The starting design is an antibody Fv set against the double-stranded RNA-binding (DRBM) domain of the Drosophila melanogaster editase Adar. Its light chain (LC) covers the target's helices, while its heavy chain (HC) reaches the neighbouring strands and the C-terminal end. Every structure and binding outcome here comes from computation, and none has been measured.

Target: QPKNTVAMLNELRHGLIYKLESQTGPVHAPLFTISVEVDGQKYLGQGRSKKVARIEAAATALRSFIQ

Starting design: VH: EVQLVESGGGLVQPGGSLRLSCAASGFTFSRYKMNWVRQAPGKGLEWVGEIKGKFKGGTTHYAESVKGRFTISRDDSKNSLYLQMNSLKTEDTAVYYCARDGYYPVDLDDKYYYTAPWGQGTTVTVSS VL: DIVMTQTPLSLSVTPGQPASISCKSSQSVSLGGIIVFLNWVLQKPGQSPQRLIYEVSNRDSGVPDRFSGSGSGTDFTLKISRVEAEDVGVYYCMQSFKLDTFGQGTKLEIK

Folding the sequences together gives this model.
């Protein structure tokens, strides 16, 4: 099962917008970079799918609530 | 490269004051939580306190052993972290380190580091 | 405060042999079981501390793969598969979930 980082971040902040920053590499092996802005700060995630990149961006943002 | 350099340590009598500095370079200082950690002679590491980055309001927190006596501040325009130590006690004798928390990337321009760098330390001796 | 308890407090190891260090936290150091704020720090003789492992099992850049971290819940382990002379020093576990706290340290020596 995918991690619920996006859902957990939504519990802390509602209405967050994820933005595709880049898609690189060939069509068969893309690398997606997605950002989410929380409290004025962008957090980045990368992955081989948009879903994975979004999950990683949320994870980066979640770490900021503790750090 | 990321660097942290502490200064301002020295010998002081109990009840005295010292101000330590930590000069930071190689990263966007204002965005990172910074910590002071100390180590008494022959002892382990002890967290002293923290100061958050600008997006978290620059708030501070302290270990109970130093609360009310120590004050952490930062000057983001000078990439500098400070520890003001007042009412010093002999048990405050230690090497004091500044450390950047293991902060994860937060924008496209900060491409370098999930690292958690420590400075070289500065020695404070509180003795009569 | 979250108390971090290490065992053993000292360890004497023949070069080439494995070493294992246990760390137990007095309470959870995770955010919802998803991100675990457990780190390992090494202080070599005469040097400043350096982080080796973050979030239980991730090696920092430049850390040899003979170092591995594991654990779940409140029980965590650092293992060195083959101890080398350069590995001597004091190993600390630390949590960064609620105001940083360190274990007592484990002194690793070569015998």
């Amino acid at each position: 099962q995918p991690k619920n980082t996006v859902a957990m971040l939504n519990e802390l902040r509602h209405g967050l917008i994820y933005k595709l920053e880049s898609q690189t590499g060939p069509v068969h092996a893309p690398l997606f970079t997605i950002s989410v802005e929380v409290d004025g700060q962008k957090y980045l995630g990368q992955g081989r799918s948009k879903k994975v990149a979004r999950i990683e961006a949320a994870a980066t943002a979640l770490r900021s609530f503790i750090q | 490269e990321v660097q942290l350099v502490e200064s301002g340590g020295g010998l002081v009598q109990p009840g005295g004051s010292l101000r330590l500095s930590c000069a930071a370079s190689g990263f966007t200082f204002s965005r990172y939580k910074m910590n002071w950690v100390r180590q008494a002679p022959g002892k382990g590491l002890e967290w002293v306190g923290e100061i958050k980055g600008k997006f978290k309001g620059g708030t501070t927190h302290y270990a109970e052993s130093v609360k009310g006596r120590f004050t952490i501040s930062r000057d983001d325009s000078k990439n500098s972290l400070y520890l003001q130590m007042n009412s010093l006690k002999t048990e405050d004798t230690a090497v004091y380190y500044c450390a950047r928390d293991g902060y994860y990337p937060v924008d496209l321009d900060d491409k370098y580091y999930y690292t958690a760098p420590w400075g070289q330390g500065t020695t404070v001796t509180v003795s009569s | 405060d979250i108390v971090m308890t290490q065992t053993p407090l000292s360890l004497s190891v023949t070069p080439g042999q494995p070493a294992s260090i246990s760390c137990k936290s007095s309470q959870s150091v995770s955010l919802g079981g998803i991100i675990v704020f457990l780190n390992w720090v090494l202080q070599k003789p005469g040097q400043s501390p350096q982080r080796l492992i973050y979030e239980v099992s991730n090696r920092d850049s430049g850390v040899p793969d003979r170092f591995s971290g594991s654990g779940s819940g409140t029980d965590f382990t650092l293992k060195i598969s083959r101890v080398e002379a350069e590995d001597v020093g004091v190993y600390y576990c630390m949590q960064s979930f609620k105001l940083d706290t360190f274990g007592q340290g484990t002194k690793l020596e070569i015998k």

Numbering is sequential along each chain, following no antibody scheme. LC Leu31, Ile34, Ile35, Phe37 and Phe97 gather around a hydrophobic patch that includes target Met8, Leu62 and Ile66, and LC Glu55 forms a salt bridge with target Arg63. HC Lys52 hydrogen-bonds to the backbone of target Gln67, HC Lys56 rests on target Ser64, and HC Phe55, Val106 and Leu108 lie along the strands.

Round 1 introduces HC p.Lys52Arg/p.Phe55His/p.Asp109Gly, which comes out ahead in the prediction and becomes the current lead. HC Arg52 bonds to the backbone of target Ile66 instead of Gln67, and HC His55 keeps target Gln41 but leaves Gly40. HC position 109 makes no lasting contact either way. No single mutation can take the credit.

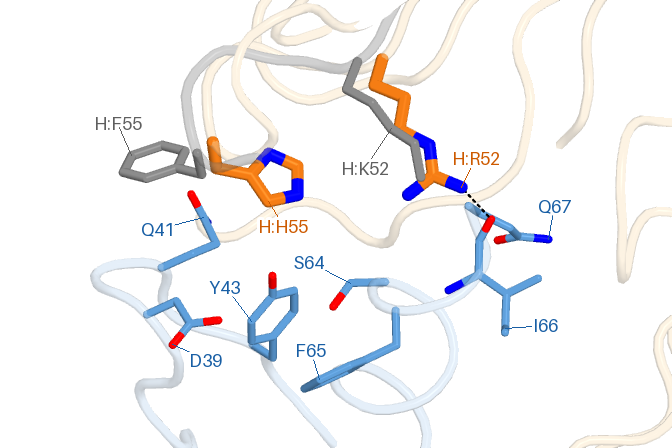
HC p.Lys52Arg/p.Phe55His near target Gln41, Ile66 and Gln67, with old side chains gray, new ones orange and target residues blue. These views use one predicted model apiece and draw its polar contacts as dashes; some don't hold up in repeat predictions, and the text doesn't count them.

Round 2, HC p.His55Phe/p.Asp101Gly/p.Asp110Gly, is predicted to weaken binding. The pose shifts, HC position 55 leaves target Gln41, and HC position 101 leaves target Gln67. Two more glycines may make CDR-H3 too flexible.

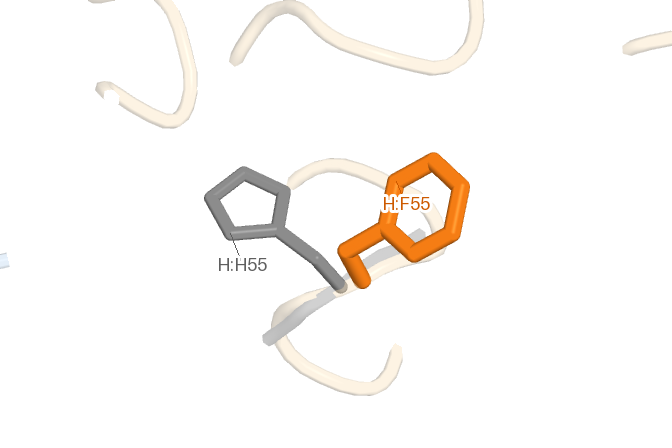
HC p.His55Phe, with the old binder laid onto the new pose and no target residue close enough to draw.

Round 3 combines HC p.Gly53Asn with LC p.Leu31Ile/p.Ile34Leu. The set is predicted to strengthen binding and is carried forward. LC Leu34 trades target Lys3 for Asn4 and Thr5 while keeping Met8; LC Ile31 gives up target Met8 but holds Leu62 and Ile66. Moving a branch point preserves hydrophobicity and may improve fit. HC Asn53 has no steady partner, though nearby His55 gains a hydrogen bond to the backbone of target Asp39.

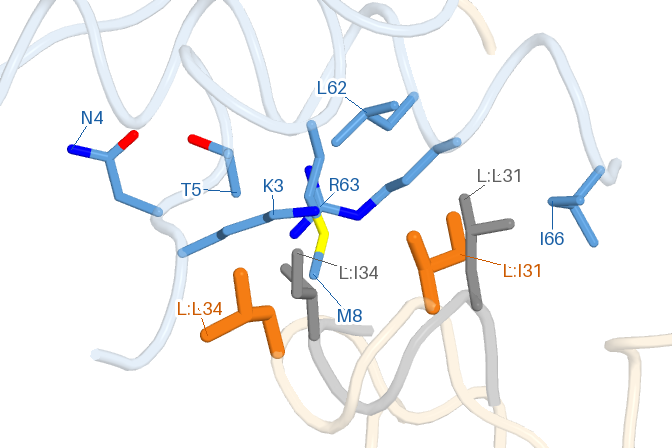
LC p.Leu31Ile/p.Ile34Leu beside target Asn4, Thr5, Met8, Leu62 and Ile66.

In round 4, HC p.Arg31Asn/p.Tyr104Pro with LC p.Lys98Arg leaves predicted binding about level, and a tie leaves the current lead in place. HC position 104 only grazes target Arg63 and Gln67 with either side chain, and the other two sites stay unengaged.

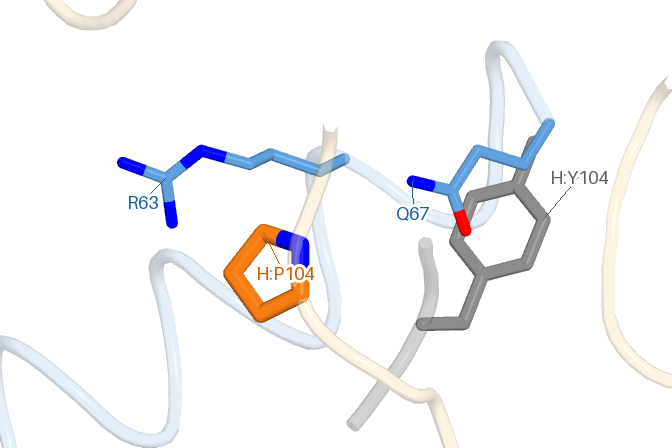
HC p.Tyr104Pro near target Arg63 and Gln67, with the old binder laid onto the new pose.

Round 5 brings HC p.Val106Leu and LC p.Ile31Phe/p.Gly32Met, predicted to be harmless but no help. Both larger LC side chains reach target Leu12, and the ring adds target Phe65. However, HC Leu106 loosens from target Gln41 and neighbouring LC contacts slip, so gains and losses may cancel.

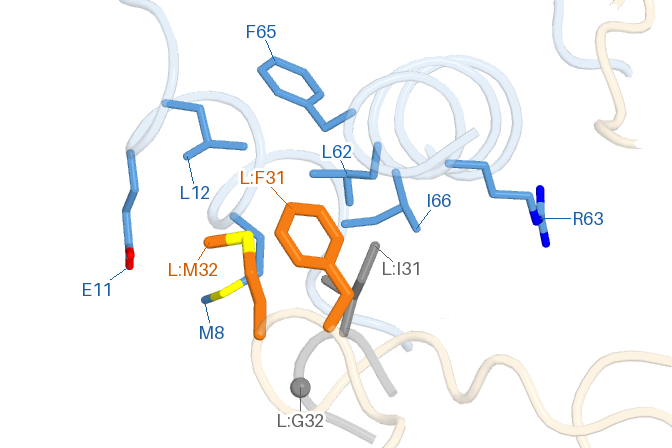
LC p.Ile31Phe/p.Gly32Met beside target Met8, Leu12, Leu62, Phe65 and Ile66.

Round 6, HC p.His55Leu/p.Lys56His with LC p.Phe37Leu, comes out behind in the prediction. HC Leu55, which lacks a polar group, loses target Asp39 and Gln41, and the smaller LC Leu37 loses target Arg63. A new hydrogen bond from HC His56 to the backbone of target Phe65 apparently cannot compensate.

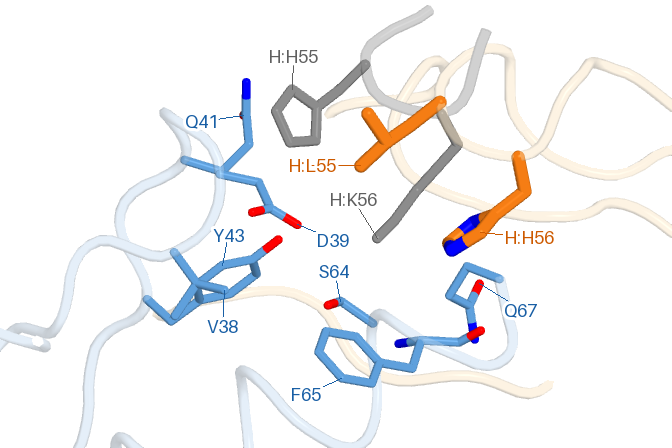
HC p.His55Leu/p.Lys56His near target Asp39, Gln41, Ser64, Phe65 and Gln67.

Round 7 tests HC p.Lys111Thr alone, and it is predicted to diminish binding. Neither residue holds the target, so the effect is probably indirect. Branched threonine may alter the loop; elsewhere, HC Arg52 and His55 lose their hydrogen bonds to the target backbone.

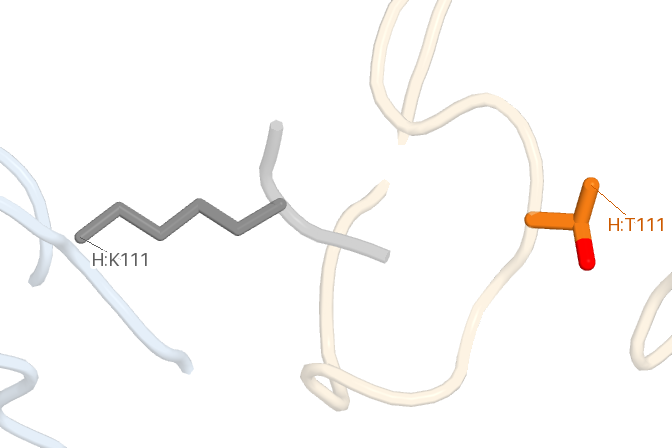
HC p.Lys111Thr, with the old binder laid onto the new pose and no target residue in drawing range.

In round 8, HC p.His55Tyr with LC p.Gly32Met/p.Leu34Asn is predicted to destabilize the complex. HC Tyr55 forfeits the bond to target Asp39. LC Met32 settles against target Met8, while LC Asn34 exchanges packing against target Asn4 and Thr5 for a bond to the Lys3 backbone. An exposed hydrogen bond competes with water and may poorly repay lost packing.

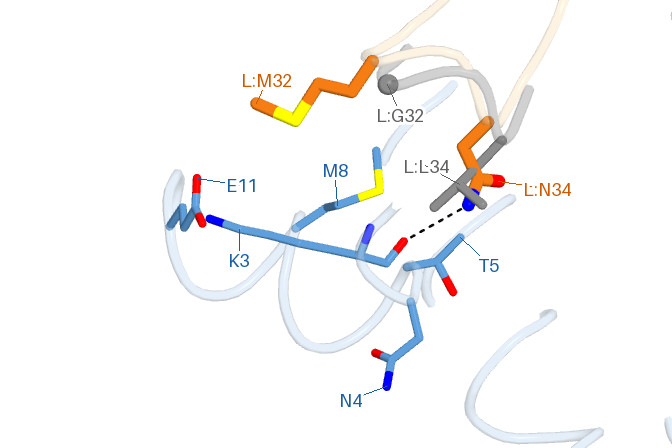
LC p.Gly32Met/p.Leu34Asn beside target Lys3, Asn4, Thr5 and Met8.

Round 9, HC p.His55Phe/p.Lys56Gln/p.Tyr112Asp, falls far behind in the prediction. The replaced residues met target Asp39, Gln41 and Gln46 and brushed Ser64 and Phe65. The variant cannot be placed reliably on the target, leaving no new contacts to interpret.

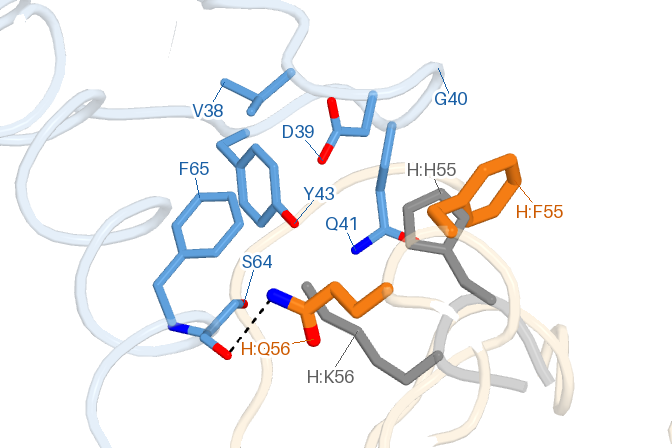
HC p.His55Phe/p.Lys56Gln with target Asp39, Gln41, Ser64 and Phe65.

Round 10 makes HC p.Tyr112His, with little change in predicted binding. The smaller ring no longer leans on target Gln46, suggesting that this contact is dispensable.

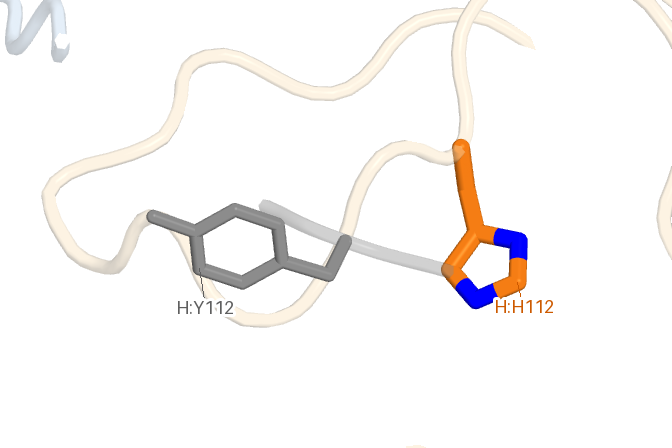
HC p.Tyr112His, with the old binder laid onto the new pose and no target residue near enough to show.

Round 11 pairs HC p.Arg52Lys/p.Tyr112Asn with LC p.Ile31Leu and comes out even in the prediction. HC Lys52, like arginine, donates hydrogen bonds to the target backbone, here at Ile66 and Gln67. LC Leu31 regains target Met8, and HC Asn112 releases target Gln46.

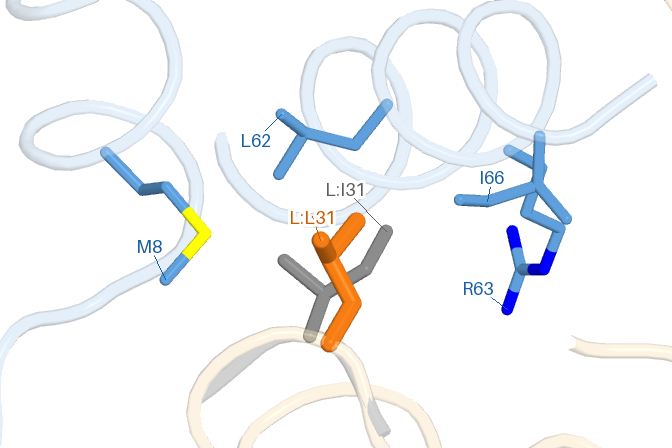
LC p.Ile31Leu beside target Met8, Leu62, Arg63 and Ile66.

In round 12, HC p.Lys111His is predicted to be harmless. Histidine, like lysine, has no steady target partner. Lost charge alone is therefore unlikely to explain the threonine result.

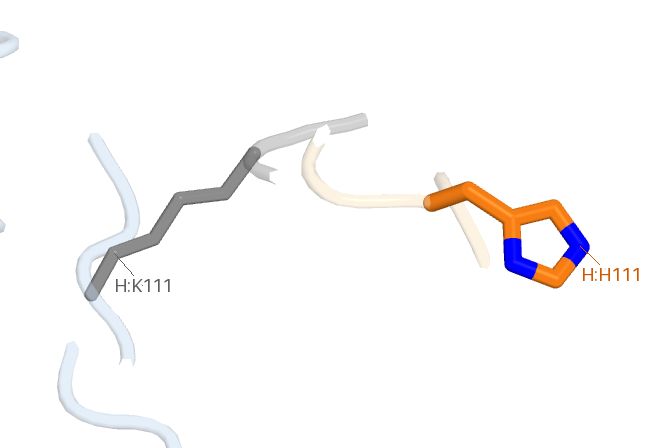
HC p.Lys111His, with the old binder laid onto the new pose and no target residue close enough to draw.

Round 13, HC p.Tyr112Asn with LC p.Leu34Ser/p.Ser96Met, is predicted to be harmful. LC Ser34 bonds to the backbone of target Lys3 but abandons Asn4, Thr5 and Met8, while the backbone of LC Met96 bonds to target Gln67. HC Asn112 again leaves target Gln46, but was tolerated in round 11, so suspicion falls on the LC mutations.

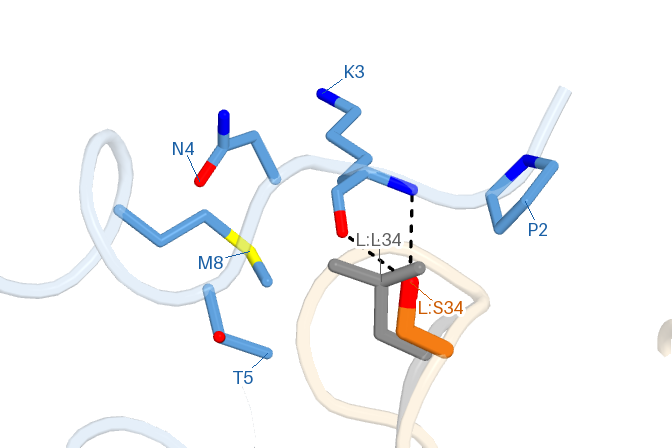
LC p.Leu34Ser beside target Lys3, Asn4, Thr5 and Met8.

Round 14 joins HC p.Arg52Lys/p.Tyr112Asp to LC p.Leu34Tyr, and predicted binding holds steady. LC Tyr34 covers target Lys3, Asn4 and Met8, so a ring seems able to stand in for leucine. HC Lys52 bonds to the target backbone as before. HC Asp112 loses target Gln46 without evident cost, which points to HC positions 55 and 56 as the trouble in round 9.

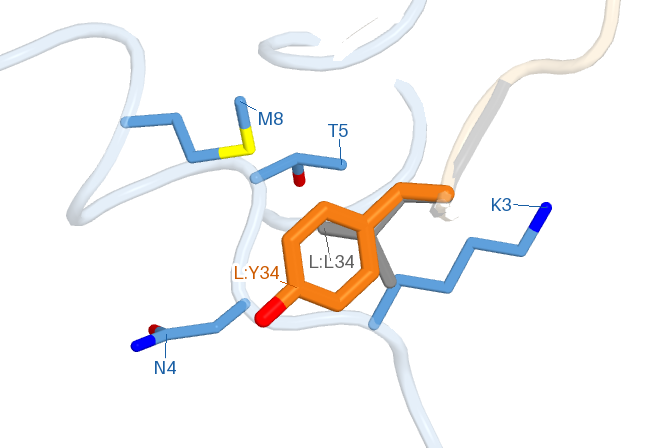
LC p.Leu34Tyr beside target Lys3, Asn4, Thr5 and Met8.

Round 15 tries HC p.Pro105Tyr, which is predicted to weaken binding. Tyrosine presses against target Leu44 and Thr60, which proline only skimmed, but LC Ile31 and Phe97 lose target Ile66. Added bulk or lost loop rigidity may unseat the LC.

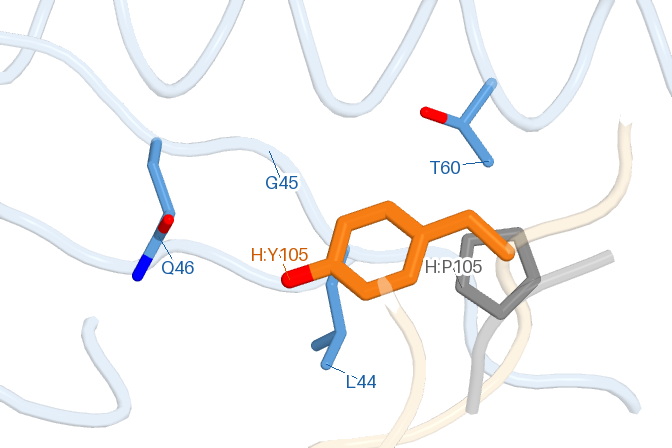
HC p.Pro105Tyr near target Leu44, Gly45, Gln46 and Thr60.

In round 16, HC p.Thr115Lys is predicted to boost binding slightly and enters the current lead. Neither side chain engages the target, so the benefit seems indirect. HC Tyr112 gains target Arg63, and HC Tyr114 and LC Ser96 gain target Gln67, although HC His55 loses its bond to target Asp39.

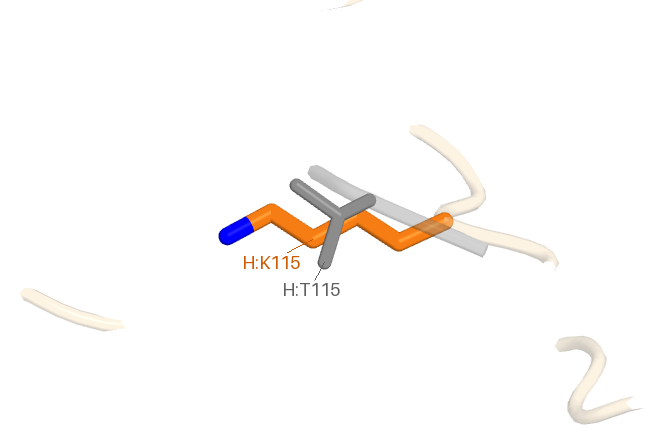
HC p.Thr115Lys, with no target residue in drawing range.

Round 17, HC p.Lys56Ile, is predicted to destabilize the complex severely. In the current lead, this lysine lies against target Ser64 and hydrogen-bonds to its backbone; with isoleucine, no dependable pose emerges. The shorter, branched side chain cannot donate that bond, so reach and polarity probably matter here.

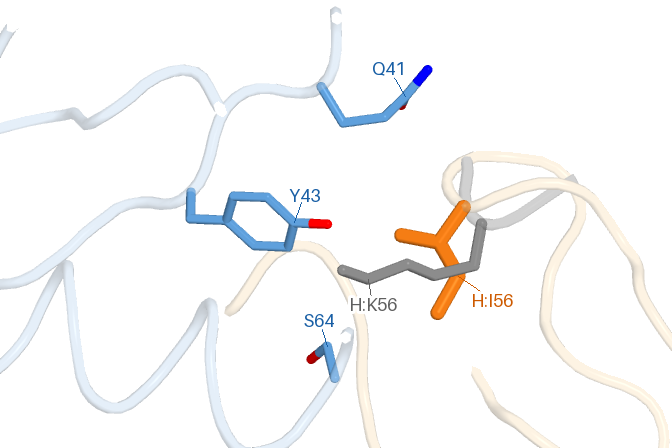
HC p.Lys56Ile near target Gln41, Tyr43 and Ser64, with the old binder laid onto the new pose.

Round 18 introduces HC p.Arg52Tyr/p.Asp101Tyr/p.Leu108Asn and comes out behind in the prediction. HC Tyr52 bonds to the backbone of target Ile66 instead of Gln67, and HC position 101 still only grazes target Gln67. HC Asn108 keeps target Leu44 but loses Thr33 and Gln46, a thinning of strand packing that may contribute.

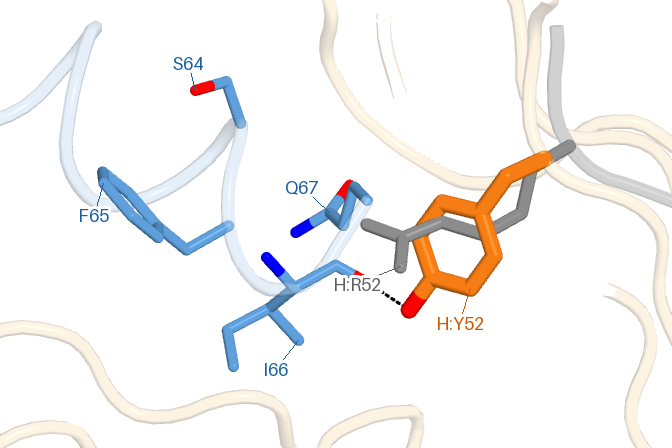
HC p.Arg52Tyr near target Ser64, Phe65, Ile66 and Gln67.

The best design overall is that of round 16, carrying HC p.Lys52Arg/p.Gly53Asn/p.Phe55His/p.Asp109Gly/p.Thr115Lys and LC p.Leu31Ile/p.Ile34Leu. It comes out far ahead of the start in the prediction, with moderate confidence in its modelled interface.

Final design: VH: EVQLVESGGGLVQPGGSLRLSCAASGFTFSRYKMNWVRQAPGKGLEWVGEIRNKHKGGTTHYAESVKGRFTISRDDSKNSLYLQMNSLKTEDTAVYYCARDGYYPVDLGDKYYYKAPWGQGTTVTVSS VL: DIVMTQTPLSLSVTPGQPASISCKSSQSVSIGGLIVFLNWVLQKPGQSPQRLIYEVSNRDSGVPDRFSGSGSGTDFTLKISRVEAEDVGVYYCMQSFKLDTFGQGTKLEIK

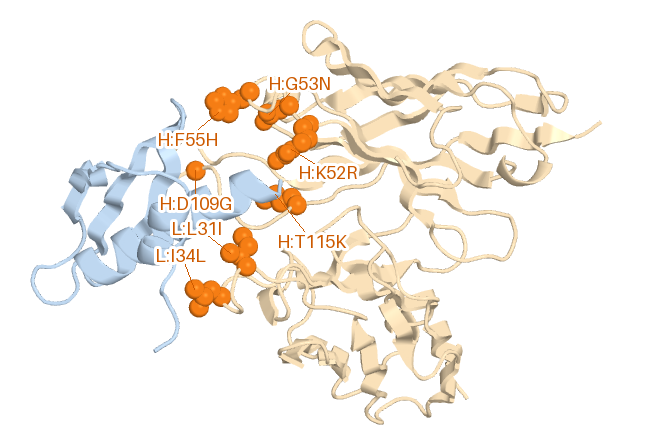
The final complex, with the target pale blue, the binder pale orange and side chains that differ from the start as orange spheres.

Against this target, the predictions favor a hydrophobic LC surface over target Met8, Leu62 and Ile66: isoleucine or leucine at LC 31 and leucine or tyrosine at LC 34, supported by LC Ile35, Phe37 and Phe97, with LC Glu55 paired to target Arg63. At the target's C-terminal end they favor long hydrogen-bond donors, above all HC Lys56, with arginine or lysine at HC 52. HC Leu108 covers the strands, and HC Lys115 helps slightly. HC His55 seems worth keeping, although it is never changed alone, whereas HC 112 appears tolerant.

The predictions disfavor isoleucine at HC 56, tyrosine at HC 105 and threonine at HC 111. Less certainly, because other mutations accompany them, they also disfavor small polar residues at LC 34, asparagine at HC 108 and glycines at HC 101 and 110.